Reading the interface of a helical minibinder

The starting design is a 94-residue minibinder, modelled with two of its helices lying against a polyketide cyclase/dehydrase from Herpetosiphon. Every structure and binding outcome here comes from prediction, and none from measurement.

Target sequence: MPNPLCISANELVCTDQSTTFEYVCHFENNREWWLPVTHTQHLSGEGVGAIYEEHAKVAGIPMKMQLKVYHYNPPQQIKFTITSALMLSDMDYRFLVESAGTRIIISTAINFKWFLRPFAPLMRSALIKEASQHLGVLKSVLAQKFSQASNK

Starting binder: PLSGKTKIEAARELYEKQEEAKGLLVKITAIRARRLPKEAEETGDIKEFNRKSHFNIALMFLLFAFIHSPSASALDGIIEKIEKRLEKDKALEQ

Predicted starting complex, target first:
Amino acid sequence: MPNPLCISANELVCTDQSTTFEYVCHFENNREWWLPVTHTQHLSGEGVGAIYEEHAKVAGIPMKMQLKVYHYNPPQQIKFTITSALMLSDMDYRFLVESAGTRIIISTAINFKWFLRPFAPLMRSALIKEASQHLGVLKSVLAQKFSQASNK
Amino acid sequence: PLSGKTKIEAARELYEKQEEAKGLLVKITAIRARRLPKEAEETGDIKEFNRKSHFNIALMFLLFAFIHSPSASALDGIIEKIEKRLEKDKALEQ
């Protein structure tokens, strides 16, 4: 895709690679850590070809998105597209084993509709900060879900 | 532990304030965008219309980026200033 806005963010989470992959790639969990997301529904398929419908609210404006998985390599990587009225995004989630847990790396290549493209450079810093913010929530959610179970 | 729950709540509060500010900025941008075609008809200057239209939207996105830096408490003051500006723009639309 010509001239995409490319951003990346990463975070270390306490859970092992398989647990992290299973939680993150079960996209119905998105509402728990992607703060704009209100609801994600599996429509069809498993692995490559899986389709989801996702609803979010951004700046008070409801948005509907379709997610399509096109690469599925558990527990290491998933790639999917997000399509909406405003943009097409190519998402790449990677899960790297580290001594203290799993490093999740989210990379995205965003192609905005033509009328938004001149403004894409102005959006870069906000989008990076938002991705980092959501990964921070993911880190806390995973710690809460799996630390509480072990501490009982 | 319980600290993870507190961090999640703080992140949601910050996010909600950022989204409130963005929503207000969208309203301001929309009001100003409605005025631009009328101004262009009066001047006949298509180049100025294009420049003002791009500036209006660019300013919105620059302000979106700016609101990601302040703390939740600092955003309360920023939101109040944006609300006052919105009321001024609504009054001018009359």

On the binder's first helix, I8 rests against target S140 and V141, R12 against target L35, and Y15 against target L35 and P36. Y15 and E19 hydrogen-bond to the backbone of target K57 and A59, respectively. K22 lies against target A59 and forms a salt bridge with target E130.

On the second helix, I57, A58, F61 and L62 cover a hydrophobic patch made of target F119, L122 and M123. H68 meets target A126, K129 and E130, hydrogen-bonding to E130, while S69 hydrogen-bonds to target K129. Mutations always refer to the binder, and each variant is built on and compared with the running best, initially this design.

We begin with I8F+A65E. I8 sits against target S140 and V141, while A65, on the second helix, grazes target L122, S125, A126 and K129. The predicted verdict is greatly reduced binding. No reliable bound arrangement emerges, so there are no new contacts to read. A bulky ring may not fit at position 8, or glutamate may be too large and charged for the space at 65.

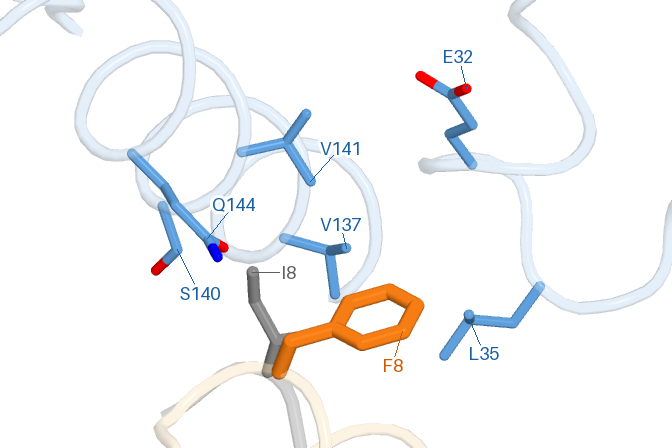
I8F near target L35, S140 and V141, with the old side chain gray, the new one orange and target residues blue, as in all close-ups. Throughout, dashed lines are the polar contacts of just the one model drawn; a bond that most other predictions lack is treated as absent in the text.

In E19R+A58L, the outgoing glutamate hydrogen-bonds to the backbone of target A59, and the alanine rests on target F119. The pair likely disfavors complex formation, and heavily. The model cannot place this binder with confidence. Arginine cannot accept a hydrogen bond as glutamate does, and leucine could crowd the target's ring, so either might be responsible.

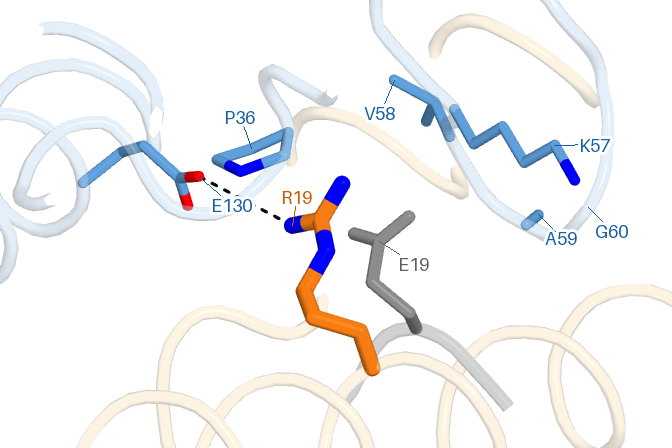
E19R beside target K57, V58, A59 and G60.

K7H+R12N changes the first helix, where K7 brushes target S140 and R12 lies along target L35. Bearing these mutations, the binder is predicted to bind much less strongly, and its position becomes uncertain. Arginine's long hydrocarbon stem can cover a leucine, which short, polar asparagine would do poorly. That is a plausible cause, though K7H may contribute.

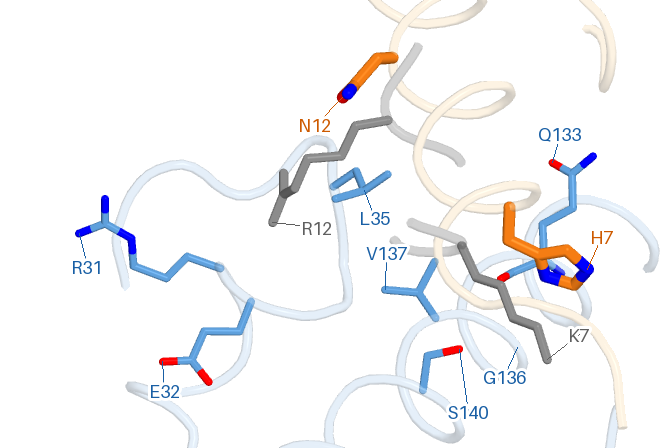
R12N and K7H near target E32, L35, V137 and S140.

Next comes G23A+F55R. G23, on the first helix, only skims target A59, and F55, on the second, has no lasting target contact. If these mutations are introduced, binding is expected to improve. A23 lightly touches target A59 and G60, while R55 stays out of contact. Alanine may steady the helix better than glycine, and arginine may suit position 55 better than a hydrophobic ring, but their effects cannot be separated. This variant becomes the running best.

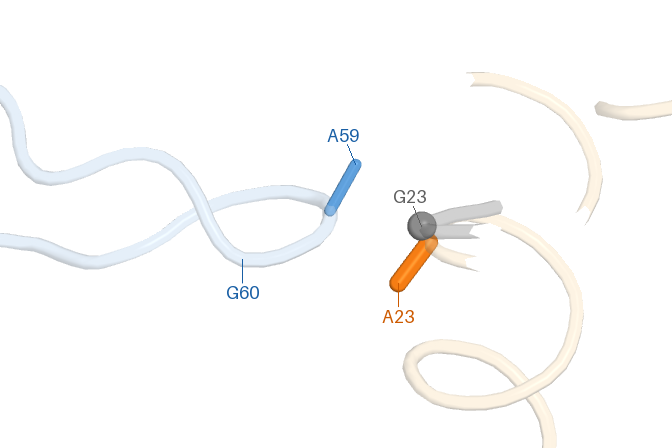
G23A beside target A59 and G60.

L59E+P70Q alters the second helix and the loop after it, at positions with no stable target contact. The computed verdict is improved binding. Neither new residue engages the target. Elsewhere, the hydrogen bond from Y15 to the backbone of target K57, seen in the starting design, is regained, and that from S69 to target K129 is lost. These contacts do not readily explain the gain, which may arise within the binder itself. Both mutations join G23A+F55R in the running best.

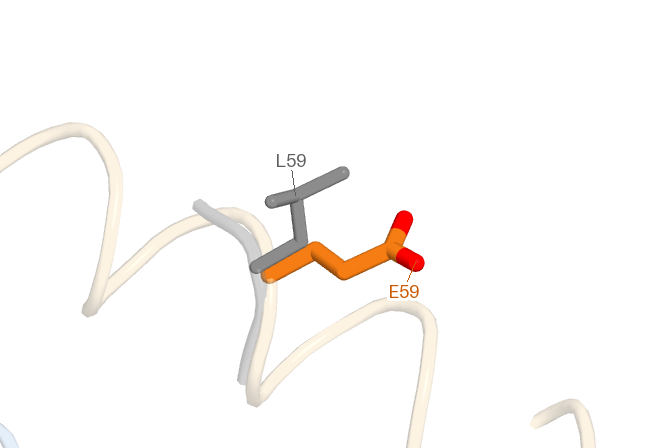
L59E, with no target residue near enough to draw.

L63F+I67V changes two second-helix residues that also lack regular contact with the target. It likely leaves complex formation about the same. F63 and V67 remain outside the interface, which may be why exchanging one hydrophobic side chain for another matters little. The running best stays as it is.

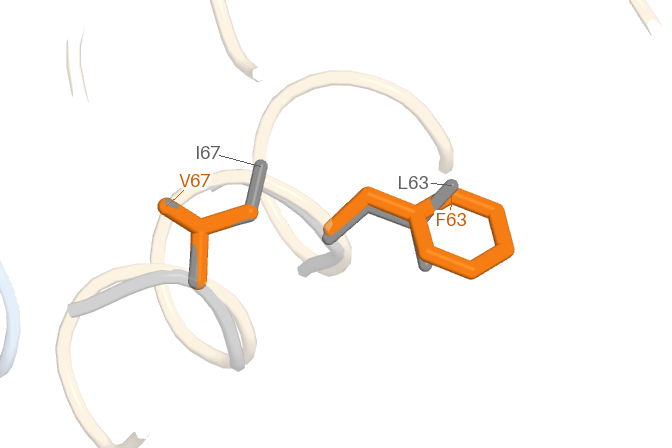
L63F and I67V, with no target residue close enough to show.

In L62K+F64L, the original leucine leans on target L122 and the phenylalanine just reaches target A59. With these mutations, the binder is predicted to bind less strongly. K62 still meets target L122, but L64 has no consistent contact. A charged lysine is probably a poorer partner for leucine, and losing the ring at 64 may also cost some packing.

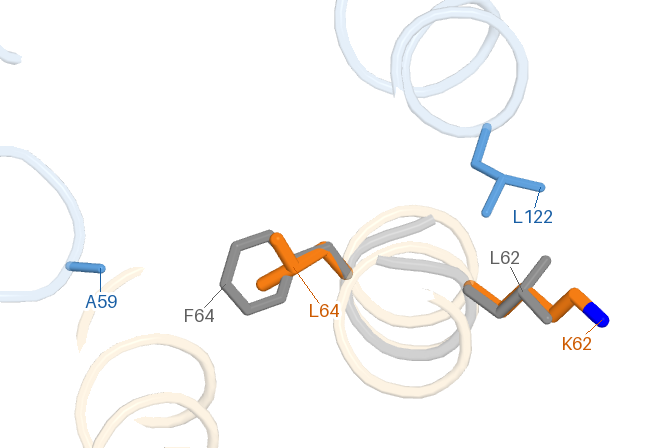
L62K and F64L with target A59 and L122.

Now consider E16R+H54F. E16, on the first helix, makes no sustained target contact, while H54, on the second, lies against target F119 in the running best. If both are introduced, modelled binding stays about the same. F54 keeps that contact, R16 gains none, and Y15 loses its hydrogen bond to the target backbone. Position 54 seems to accept either ring. Neither mutation is kept.

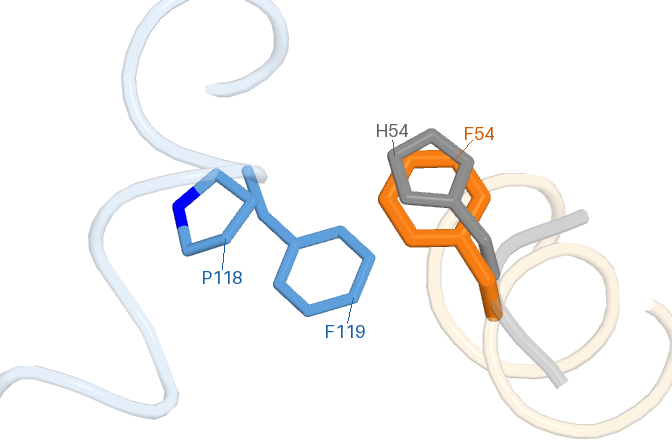
H54F next to target P118 and F119.

R12A+I57E replaces the residues resting on target L35 and F119, respectively. The predicted verdict is sharply reduced binding, with no dependable placement of the binder. Alanine probably leaves the target's leucine uncovered, while glutamate would bring a charge against an aromatic face. Either could disrupt the complex.

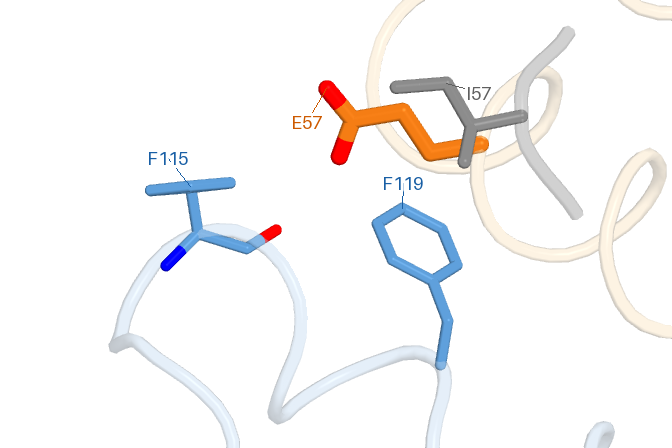
I57E near target F115 and F119, with the variant superimposed on the earlier design's pose.

Y15W+V26A involves Y15, which covers target L35 and P36 and bonds to the backbone of target K57, and V26, a first-helix residue that grazes target A59 and I61. The pair likely disfavors complex formation to a large degree. The prediction settles on no trustworthy arrangement. Tryptophan may be too bulky for this site, although trimming V26 could also matter.

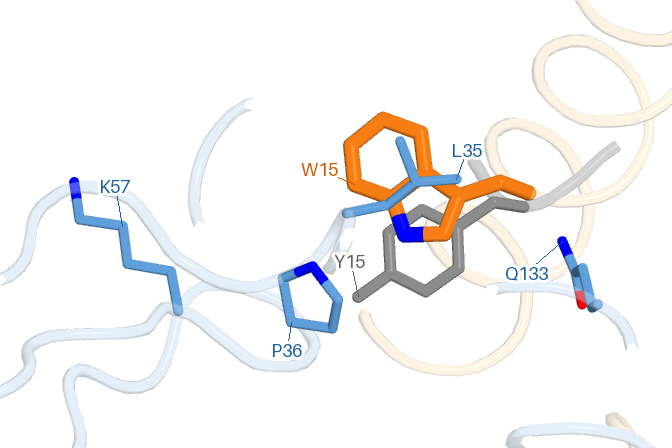
Y15W among target L35, P36, K57 and Q133.

Y15F+A23V removes the hydroxyl from that same tyrosine and enlarges A23, which now sits against target A59. Bearing these mutations, the binder is expected to bind with roughly unchanged strength. F15 still covers target L35 and P36 but makes no hydrogen bond, and V23 retains the contact with target A59. This suggests that the ring matters more than its hydroxyl. The running best keeps Y15 and A23.

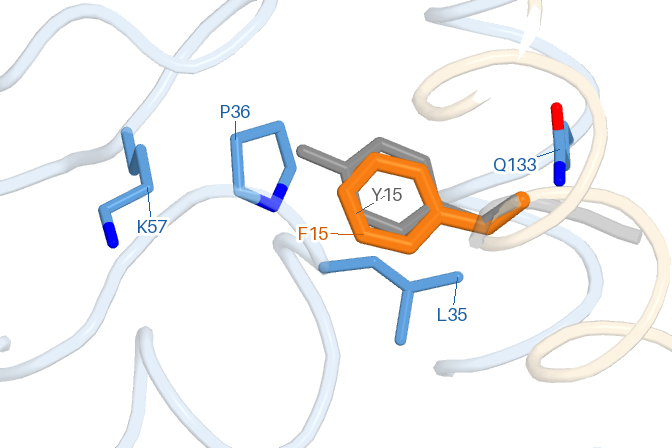
Y15F beside target L35, P36, K57 and Q133.

In R12M+F61L, the arginine being replaced contacts target L35, and the phenylalanine spans target F119, L122 and M123. If this pair is introduced, binding is predicted to weaken greatly. M12 still reaches target L35, while L61 keeps F119 and M123 but loses L122. Leucine may be too small to fill the patch, though the loss of arginine's charge could share the blame.

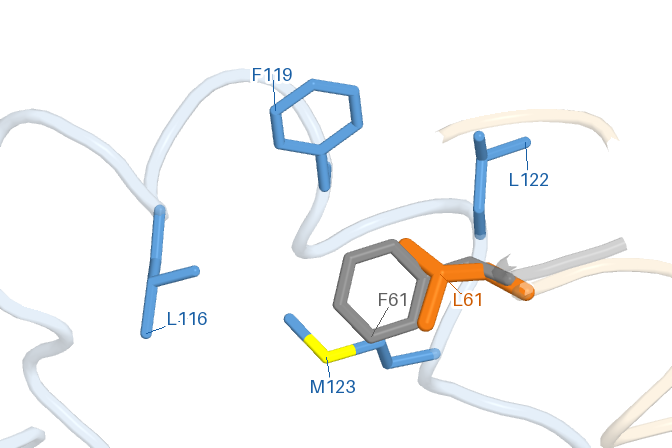
F61L against target L116, F119, L122 and M123.

E19G+A23Q changes two residues facing target A59: E19 bonds to its backbone and A23 rests against it. The modelled verdict is reduced binding. G19 only brushes that alanine, without a hydrogen bond, while Q23 maintains contact. The missing bond and glycine's tendency to loosen a helix are plausible causes, though Q23 is not tested alone.

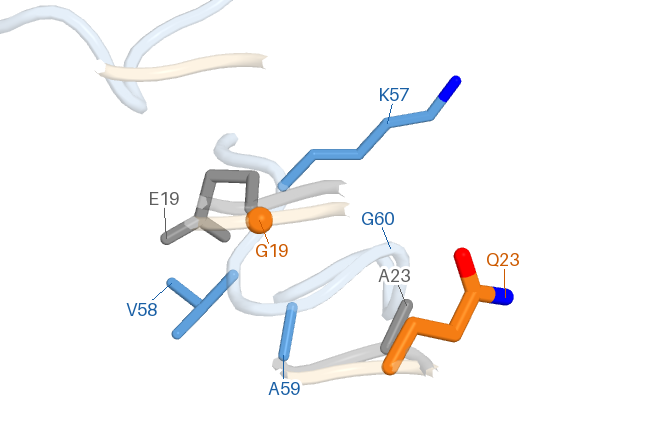
E19G and A23Q along target K57, V58, A59 and G60.

A58P+F61N falls on the hydrophobic patch, where A58 touches target F119 and F61 touches target F119, L122 and M123. It likely disfavors complex formation severely, and no credible bound model results. Proline tends to break a helix, and asparagine offers a small polar group to a greasy surface, so both are suspects.

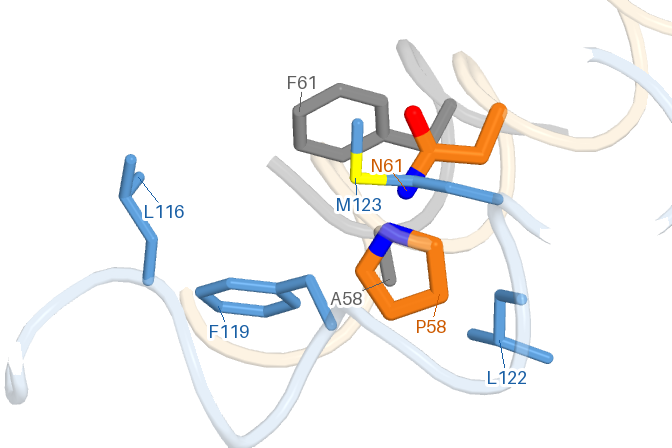
F61N and A58P near target L116, F119, L122 and M123.

Q18T+F61I pairs a first-helix glutamine that lightly touches target Q133 with the same phenylalanine over target F119, L122 and M123. With these mutations, the binder is predicted to bind far less strongly. T18 loses its contact, yet I61 still touches all of those patch residues. Touching the same neighbors need not mean fitting them equally well. Every replacement of F61 accompanies a large predicted loss, suggesting a need for its broad ring, although each comes with another mutation.

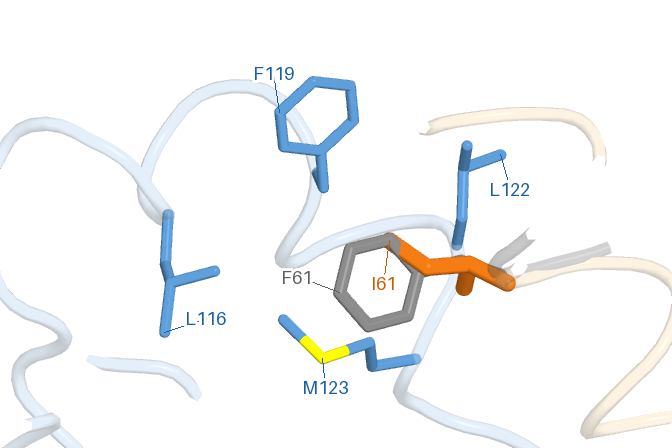
F61I facing target L116, F119, L122 and M123.

In Y15H+K22R, the tyrosine covers target L35 and P36 and bonds to the backbone of target K57, while the lysine touches target A59 and pairs with target E130. If these mutations are introduced, binding is expected to weaken. H15 and R22 keep the packing contacts but lose the hydrogen bond and salt bridge, and E19 gains contact with target V58. Since F15 also lacks that hydrogen bond at little apparent cost, the smaller, more polar ring or the lost salt bridge is the likelier explanation.

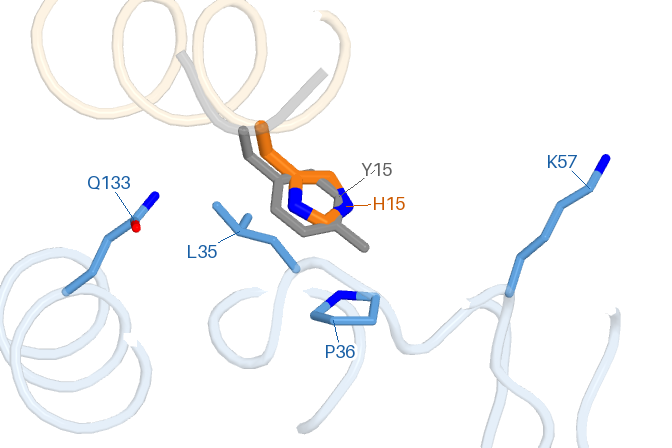
Y15H near target L35, P36, K57 and Q133.

The best design overall carries G23A+F55R+L59E+P70Q. It is predicted to bind better than the starting design, and its interface is modelled with confidence.

Final binder: PLSGKTKIEAARELYEKQEEAKALLVKITAIRARRLPKEAEETGDIKEFNRKSHRNIAEMFLLFAFIHSQSASALDGIIEKIEKRLEKDKALEQ

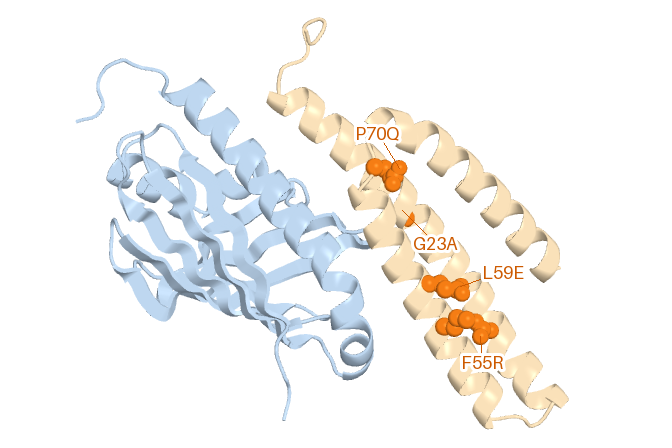
The final complex, with the target pale blue, the binder pale orange and side chains that differ from the start as orange spheres.

What does this target want? Because the mutations come in pairs, preferences at single positions remain inferences. Over target F119, L122 and M123, the predictions favor a broad aromatic side chain at binder position 61, supported by hydrophobic I57 and L62 and a small A58. Position 54 accepts histidine or phenylalanine. On the first helix, they favor isoleucine at 8 against target S140 and V141, arginine at 12 along target L35, and tyrosine or phenylalanine at 15 over target L35 and P36.

Among polar contacts, the predictions favor keeping E19 for the backbone of target A59 and K22 for target E130. H68 also bonds to target E130, but is never varied. They argue against charges on the hydrophobic patch, a smaller side chain at 61, extra bulk at 8, 15 or 58, and proline or glycine within the contacting helices. The predicted gains come with these contact residues preserved, alanine at the interface edge at 23, and polar residues at 55, 59 and 70, which make no steady contact with the target.